The binder covers a surface of a phosphoesterase from the FCB group that is made of loops, strands and a short helical stretch. Hydrophobic side chains lie there among acidic, basic and other polar ones.

Target sequence: MDTHQTTTVAIISDSHDLVRPEIENFLRSSDLVVHAGDVGSDQTLEGFLSLNDDITLVRGNVDLDTKVSRLPERAILEVEGRSIHIVHDITTFSPGADAPDIVVFGHSHRPLEEKKGNTLFVNPGSIGPRRFSLPISYASLDLAEDVFSLQFHTIAP

Starting binder sequence: SLLEKMLKAIEEEDEIMINYMYSELEDNGFGEAALEIEKKYPKGMSSSKDEMIKVAKKYIKLNQ

Predicted complex (target, then binder):
């Protein structure tokens, strides 16, 4: 099979016990899902798993139930030749010998895309309950050998 | 202190740490400071830095 297909990675975080109907089809159709922590509960974890079981999750501050408390603090993916590191708390990130291509983090509920050196730092924001005037946001990353495309998406009030 | 960490992040133009520090401030009783600093940011770091610094310093003084 010789295709130049793009791998779509859904990047979400800080769901805080909410699986939003508005993103369900996006999660189902994505090739991979990354959740940067603060899932909320075991029930919410099962909700995301039912939408796409190709999902990598890390533990956030509120993840205290039995299953979510066992999520790793850090995860590493290799996708289309790129390294993606996931942490909830960016202060725990250390690149080691080789800087990753992408670091995904959460916590602040505020979307951010910022390049430092050769590493792109991404906070997708929160798909959870609305907090203050912050957007409800998530990101998509399309990857192929010659494709690197990050887009942020918001859910309108 | 958390406010001094935020001030340092702003002075260094460390947008990743600024992003992180909003929630640290909010979760630890400094939500008014976080909100006021964030209101200065939409003009971009180069335009807003001095105003963000002034706000951070105001709250540091208030909490001495």
């Amino acid at each position: 099979m010789d295709t130049h297909q793009t791998t779509t990675v859904a990047i979400i975080s800080d769901s805080h016990d909410l699986v939003r109907p508005e993103i369900e089809n996006f999660l189902r159709s994505s090739d991979l899902v990354v959740h940067a922590g603060d899932v909320g509960s075991d029930q919410t974890l099962e909700g995301f798993l039912s939408l796409n079981d190709d999902i990598t999750l890390v533990r956030g501050n509120v993840d205290l139930d039995t299953k979510v408390s066992r999520l790793p603090e850090r995860a590493i993916l290799e996708v289309e030749g790129r390294s993606i590191h996931i942490v909830h708390d960016i202060t725990t990130f250390s690149p080691g010998a080789d800087a990753p291509d992408i670091v995904v983090f959460g916590h602040s509920h505020r979307p951010l895309e910022e390049k430092k050196g050769n590493t792109l730092f991404v906070n997708p924001g929160s798909i959870g309950p609305r907090r203050f005037s912050l957007p409800i946001s998530y990101a998509s990353l399309d990857l192929a050998e010659d494709v690197f495309s990050l887009q942020f998406h918001t859910i309108a009030p | 202190s958390l406010l001094e960490k935020m001030l340092k992040a702003i002075e260094e133009e460390d947008e990743i740490m600024i992003n992180y520090m909003y929630s640290e401030l909010e979760d630890n009783g400094f939500g008014e400071a976080a909100l006021e600093i964030e209101k200065k940011y939409p003009k971009g770091m180069s335009s807003s830095k001095d105003e963000m610094i002034k706000v951070a310093k105001k709250y540091i003084k208030l909490n001495q």

The binder, a 64-residue minibinder, meets this surface mainly through its second helix. Below, residues numbered 89 and higher belong to the target, and lower numbers to the binder. Structures and outcomes are computed, not measured, and reflect how a prediction model rates each variant's interface. Each variant is built on and compared with the current lead, initially the starting design.

## Variant 1: positions 17 and 19

Tyrosine in place of Met17, with threonine in place of Asn19, is computed to be unfavorable. In the starting design, Met17 rests on Thr91, while Asn19 lies against Phe105 and Leu112 and hydrogen-bonds to Ser108, Asn123 and the Arg110 backbone. Threonine may be too short for those bonds, but the variant cannot be placed reliably, and neither mutation can be singled out.

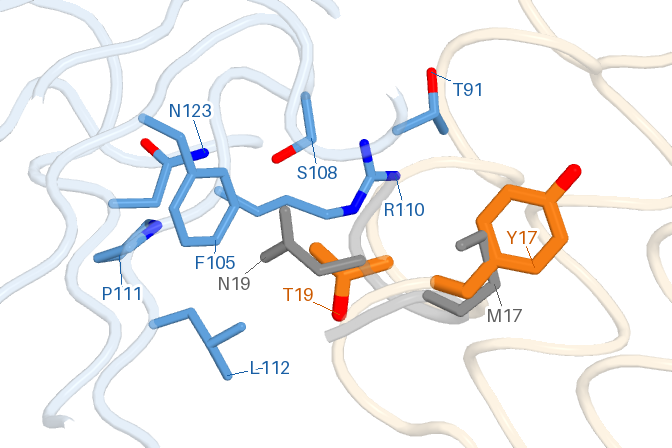
Tyrosine in place of Met17 and threonine in place of Asn19 near Thr91, Ser108 and Arg110, with old side chains gray, new ones orange and target residues blue. Only one of the repeated predictions is pictured each time, with dashes for its possible hydrogen bonds; only those that persist from model to model count as bonds in the text.

## Variant 2: positions 15 and 22

With arginine in place of Glu15 and leucine in place of Tyr22, predicted binding is improved. Glu15 sits close to the like-charged Glu114, and arginine keeps that contact while presumably removing the repulsion. Leucine lies against Arg110 as tyrosine did, while Ser23 loses its contacts with His107. The pair becomes part of the current lead, although their separate contributions are unknown.

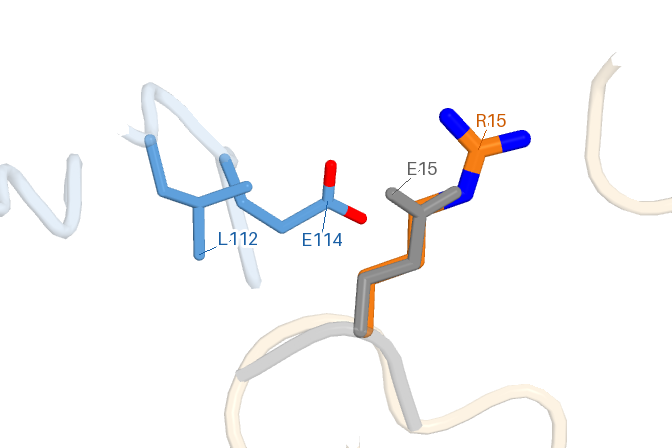
Arginine in place of Glu15, with Leu112 and Glu114.

## Variant 3: positions 24 and 38

Alanine in place of Glu24 and lysine in place of Glu38 are strongly disfavored by the calculation. In the current lead, Glu24 hydrogen-bonds to His107, and Glu38, on the third helix, forms a salt bridge with Arg110. Alanine cannot make the former bond, and lysine would likely repel the arginine. No dependable binding geometry emerges.

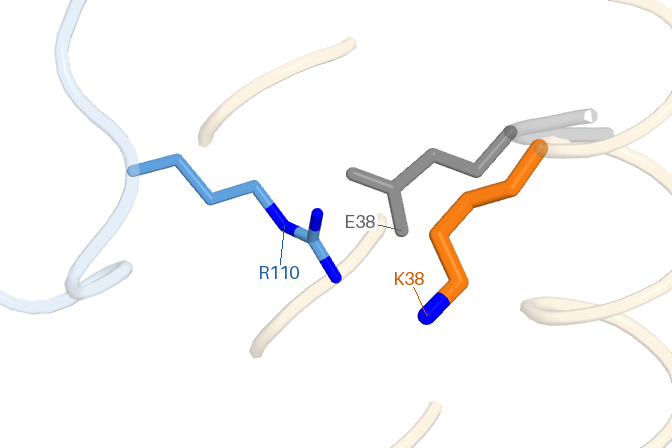
Lysine in place of Glu38, with Arg110.

## Variant 4: position 17

Serine in place of Met17 leaves predicted binding essentially unchanged. Methionine touches Thr91, whereas the small serine makes no lasting contact with the target. That packing therefore appears to contribute little. The current lead keeps its methionine.

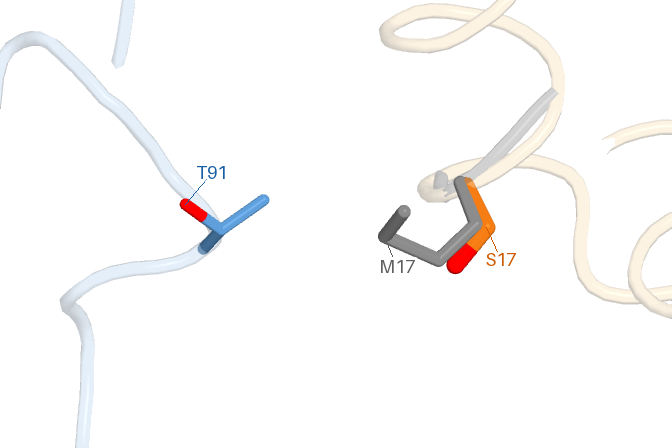
Serine in place of Met17, with Thr91.

## Variant 5: positions 16 and 19

A variant with glycine in place of Ile16 and serine in place of Asn19 is expected to be a much weaker binder. Ile16 nestles among Ile90, Leu112, Glu114, Lys116 and Phe121, and Asn19 bonds to Ser108 and the Arg110 backbone. Glycine offers no side chain and tends to destabilize helices, while serine shortens the polar reach. Either could explain why the model finds no convincing placement.

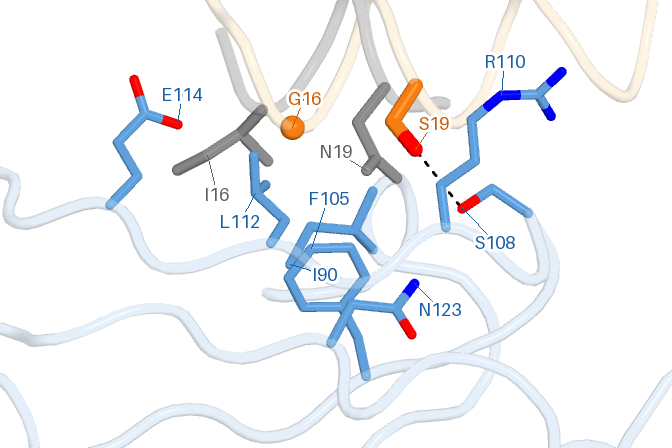
Glycine in place of Ile16 and serine in place of Asn19, with Ile90, Phe105, Ser108 and Leu112.

## Variant 6: positions 23 and 26

The predicted effect of lysine in place of Ser23 and proline in place of Glu26 is neutral. Serine touches Ser108, and lysine also reaches His107, though it brings positive charge near Arg131. Proline gives up the salt bridges from Glu26 to Arg110 and Arg131. Elsewhere, Tyr20 gains a hydrogen bond to Asp89, Asn19 trades its hydrogen bonds for packing on Arg110, and Arg15 leaves Glu114. Gains and losses may cancel, and neither mutation is retained.

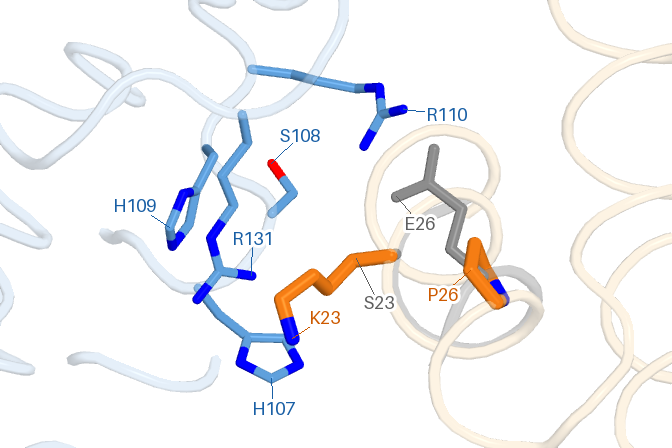
Lysine in place of Ser23 and proline in place of Glu26, with His107, Ser108, Arg110 and Arg131.

## Variant 7: positions 15 and 16

Asparagine in place of Arg15, combined with tryptophan in place of Ile16, is computed to be highly unfavorable. The position of the binder becomes uncertain. Asparagine removes the positive charge beside Glu114, and tryptophan may be too large for the space isoleucine occupies by Ile90 and Phe121. This variant cannot separate the two effects.

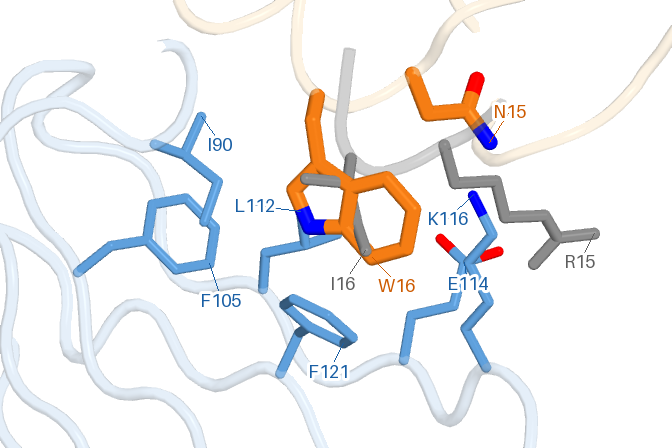
Asparagine in place of Arg15 and tryptophan in place of Ile16, with Ile90, Glu114 and Phe121.

## Variant 8: position 16

With serine in place of Ile16, predicted binding is sharply reduced. No reliable complex is obtained, and here a single mutation is responsible. A small polar side chain probably cannot replace the hydrophobic packing against Ile90, Leu112 and Phe121, which suggests that Ile16 anchors the helix.

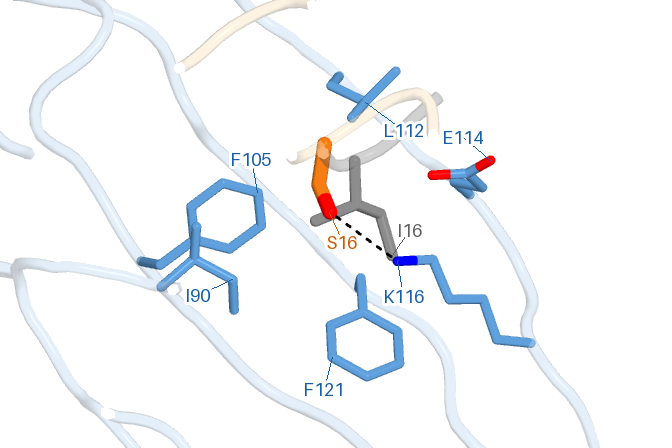
Serine in place of Ile16, with Ile90, Phe105, Leu112 and Phe121.

## Variant 9: position 15

The calculation disfavors serine in place of Arg15. Serine still touches Glu114, but Met17 loses contact with Thr91. Since that contact seems dispensable in variant 4, the likelier cause is the loss of a long, positively charged side chain beside the acidic Glu114.

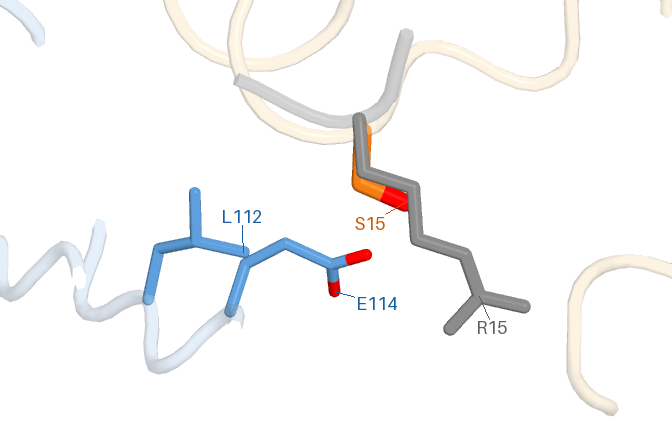
Serine in place of Arg15, with Leu112 and Glu114.

## Variant 10: positions 15 and 20

Methionine in place of Arg15 and arginine in place of Tyr20 have a negative predicted effect. Methionine maintains the packing on Glu114, without a charge. Tyr20 spans Asp89, Ile90, Thr91 and His107, whereas arginine forms a salt bridge with Asp89 and touches Ile90 and His107 but not Thr91. The bond from Glu24 to His107 also disappears. The new ion pair evidently does not offset the combined losses.

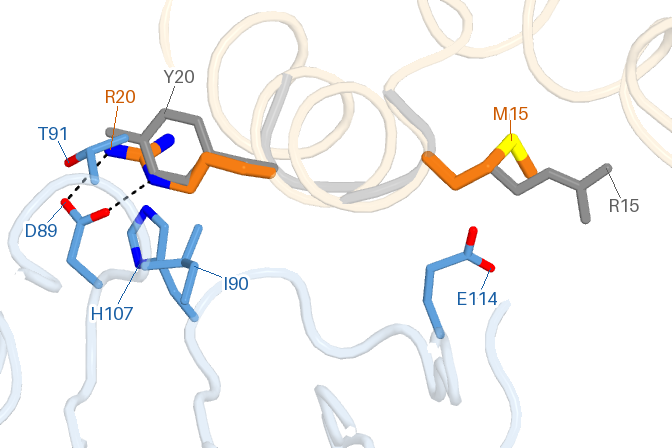
Methionine in place of Arg15 and arginine in place of Tyr20, with Asp89, His107 and Glu114.

## Variant 11: positions 16 and 22

Tyrosine in place of Ile16, together with glutamate in place of Leu22, is expected to give a far weaker binder. The model cannot settle on a complex. Glutamate might in principle pair with Arg110, which Leu22 touches, but an aromatic ring may fit poorly into the hollow that holds Ile16. That would agree with variant 7, although neither variant tests extra bulk alone.

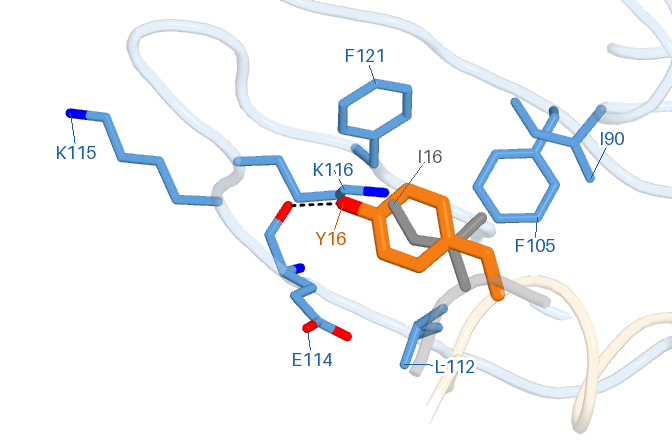
Tyrosine in place of Ile16, with Ile90, Phe105, Leu112 and Phe121.

## Variant 12: positions 15 and 24

Predicted binding is reduced by lysine in place of Arg15 and arginine in place of Glu24. Lysine preserves the charge and packing at position 15 and forms a salt bridge with Glu114. Arg24 only grazes His107, where glutamate made a hydrogen bond. That loss is the more plausible cause, though it is not isolated.

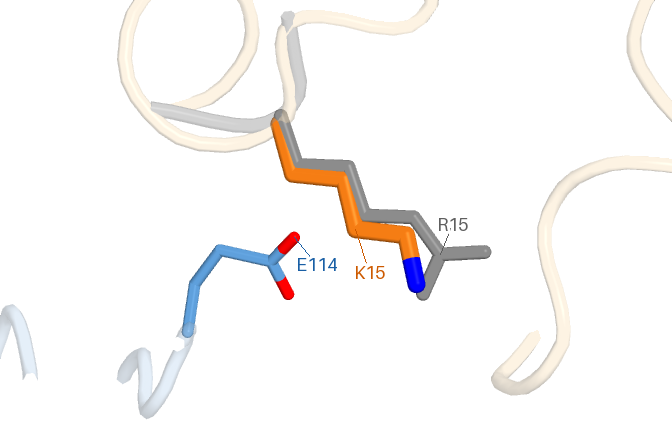
Lysine in place of Arg15, with Glu114.

## Variant 13: position 23

Methionine in place of Ser23 is favored by the calculation. Serine reaches only Ser108, while methionine extends across His107, Ser108, His109 and Arg131. Its long, uncharged side chain probably fills this space without the repulsion that lysine faces. As in variant 6, Tyr20 gains a bond to Asp89, Asn19 exchanges its hydrogen bonds for packing on Arg110, and Arg15 stops packing on Glu114. This variant becomes the current lead.

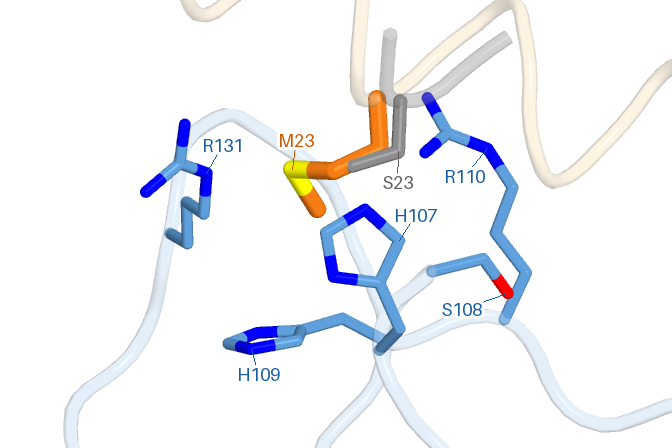
Methionine in place of Ser23, with His107, Ser108, His109 and Arg131.

## Variant 14: positions 19 and 22

For valine in place of Asn19 and phenylalanine in place of Leu22, the predicted effect is strongly negative. Both new side chains lie against Arg110, as the old ones do, and Arg15 regains its packing on Glu114. The contacts do not account for the drop. Every variant that replaces Asn19 fares worse, but each also carries a second mutation.

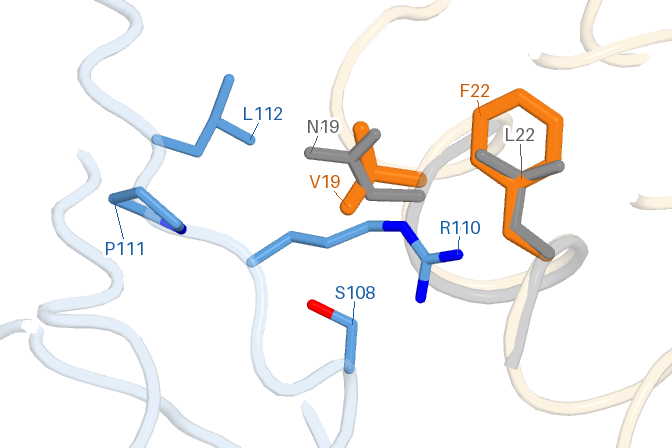
Valine in place of Asn19 and phenylalanine in place of Leu22, with Ser108, Arg110 and Leu112.

## Variant 15: position 20

Lysine in place of Tyr20 is computed to be very unfavorable. Tyrosine hydrogen-bonds to Asp89 and packs against Asp89, Thr91 and His107. Lysine makes a salt bridge with Asp89 and still touches Thr91, but loses His107. Together with variant 10, this suggests that a broad ring with a hydroxyl suits the site better than a flexible, positively charged chain.

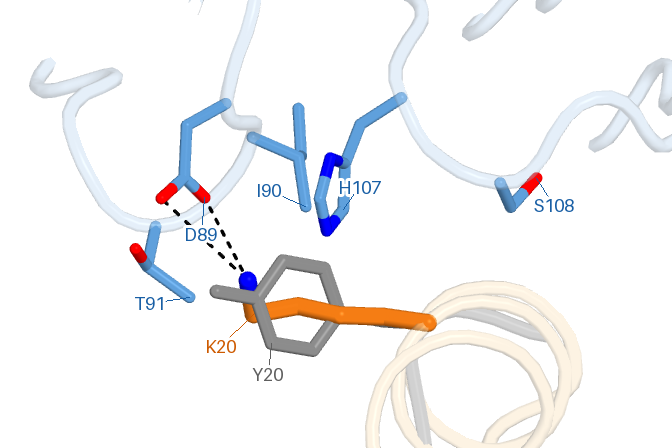
Lysine in place of Tyr20, with Asp89, Thr91 and His107.

## Variant 16: position 26

Methionine in place of Glu26 is expected to make a weaker binder. It retains the contact with Phe132 but forfeits the salt bridge with Arg110. Tyr20 also loses its bond to Asp89 and Ile16 its contact with Leu112, while Arg15 and Asn19 resume earlier contacts. An acid appears useful beside Arg110, although variant 6 suggests that other changes can mask its loss.

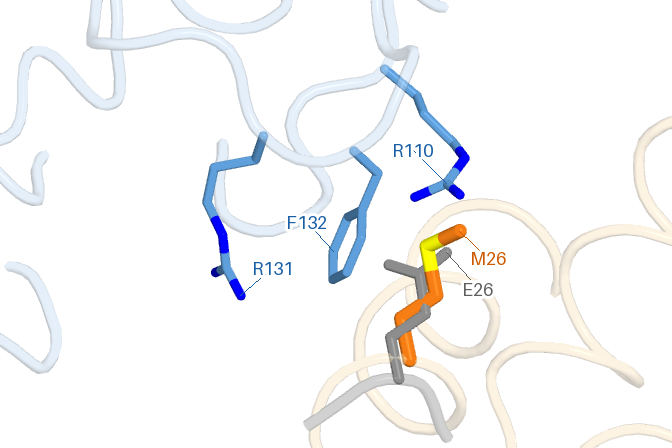
Methionine in place of Glu26, with Arg110, Arg131 and Phe132.

## Variant 17: positions 38 and 42

With aspartate in place of Glu38 and methionine in place of Pro42, predicted binding is about the same. The shorter acid still pairs with Arg110, so charge may matter more than length here. Neither residue at position 42 engages the target steadily, and Arg15 loses a salt bridge with Glu114. The current lead stands.

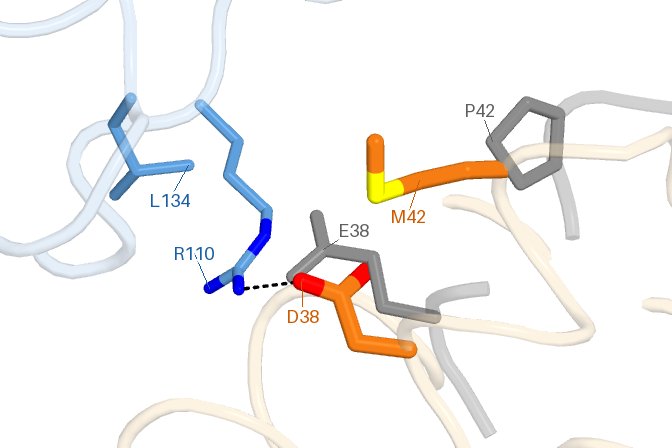
Aspartate in place of Glu38 and methionine in place of Pro42, with Arg110 and Leu134.

## Variant 18: positions 42 and 55

Glutamate in place of Pro42 and leucine in place of Val55 have a positive predicted effect. These positions, on the third and fourth helices, make no persistent target contact before or after, so the contacts leave the gain unexplained. Both new residues are better helix formers and might steady the binder's fold. Both are carried into the current lead.

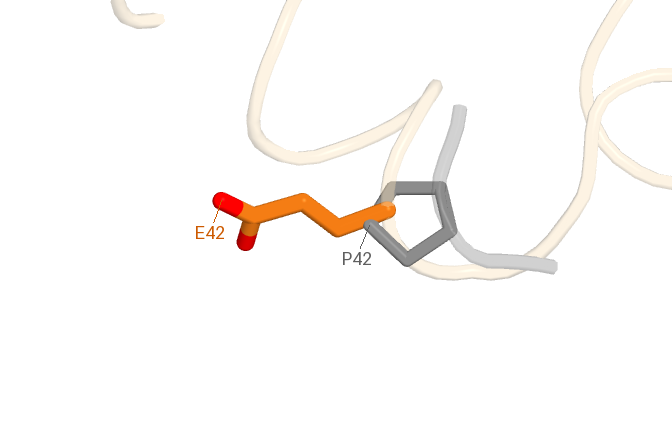
Glutamate in place of Pro42, with no target residue close enough to be drawn.

## Variant 19: positions 14 and 24

Asparagine in place of Asp14, with valine in place of Glu24, is heavily disfavored by the calculation. In the loop before the second helix, the salt bridge from Asp14 to Lys116 becomes a hydrogen bond. Valine loses the bond to His107, and Tyr20 comes away from both Asp89 and His107. Glu24 may help hold this region together, but the two mutations cannot be disentangled.

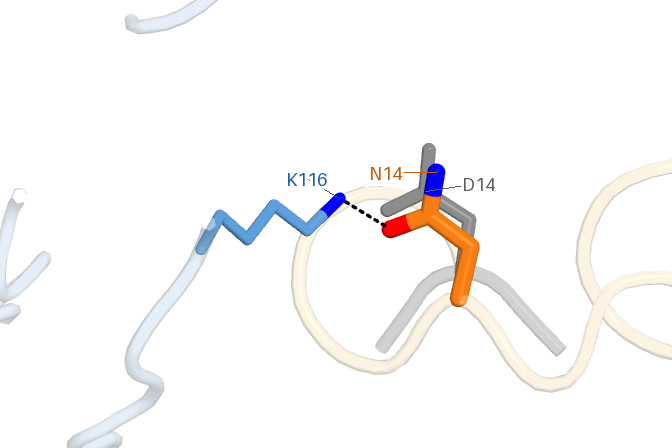
Asparagine in place of Asp14, with Lys116.

## What the predictions favor

The best design overall is variant 18, which carries Arg15, Leu22, Met23, Glu42 and Leu55. It is expected to be a much stronger binder than the starting design, and its interface is modelled with confidence.

Final binder sequence: SLLEKMLKAIEEEDRIMINYMLMELEDNGFGEAALEIEKKYEKGMSSSKDEMIKLAKKYIKLNQ

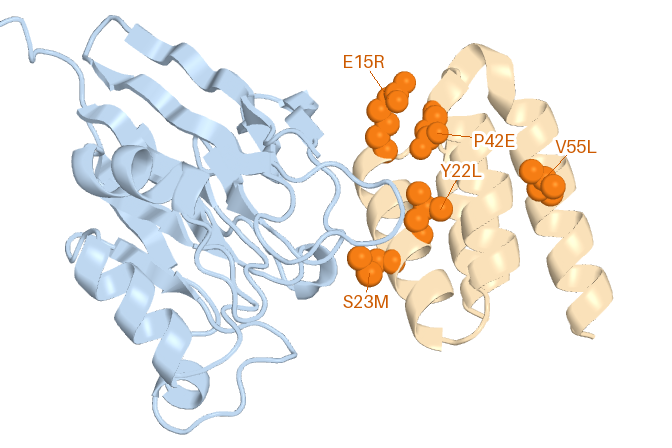
The whole final complex, with the target pale blue, the binder pale orange and side chains that differ from the start as orange spheres.

The predictions favor a helix anchored by isoleucine at position 16, against the target's Ile90, Phe105, Leu112 and Phe121, and by tyrosine at position 20, across Asp89, Thr91 and His107. They also favor a long, uncharged methionine at position 23, reaching His107 through His109 and Arg131. Single mutations support all three choices.

Around this core, they favor complementary charge: arginine at position 15 near Glu114, and acids at position 14 for Lys116, at 26 and 38 for Arg110, and at 27 for Arg131, although Asp27 is never varied. Asn19, Leu22 and the bond from Glu24 to His107 appear worth keeping, on evidence from paired mutations only. Position 17 tolerates serine, and position 38 appears to accept either acid.

The calculations argue against a small polar residue at position 16, and probably against aromatic bulk there. They also disfavor exchanging Tyr20 for a basic residue, even when a salt bridge results, and stripping acidic partners from Arg110.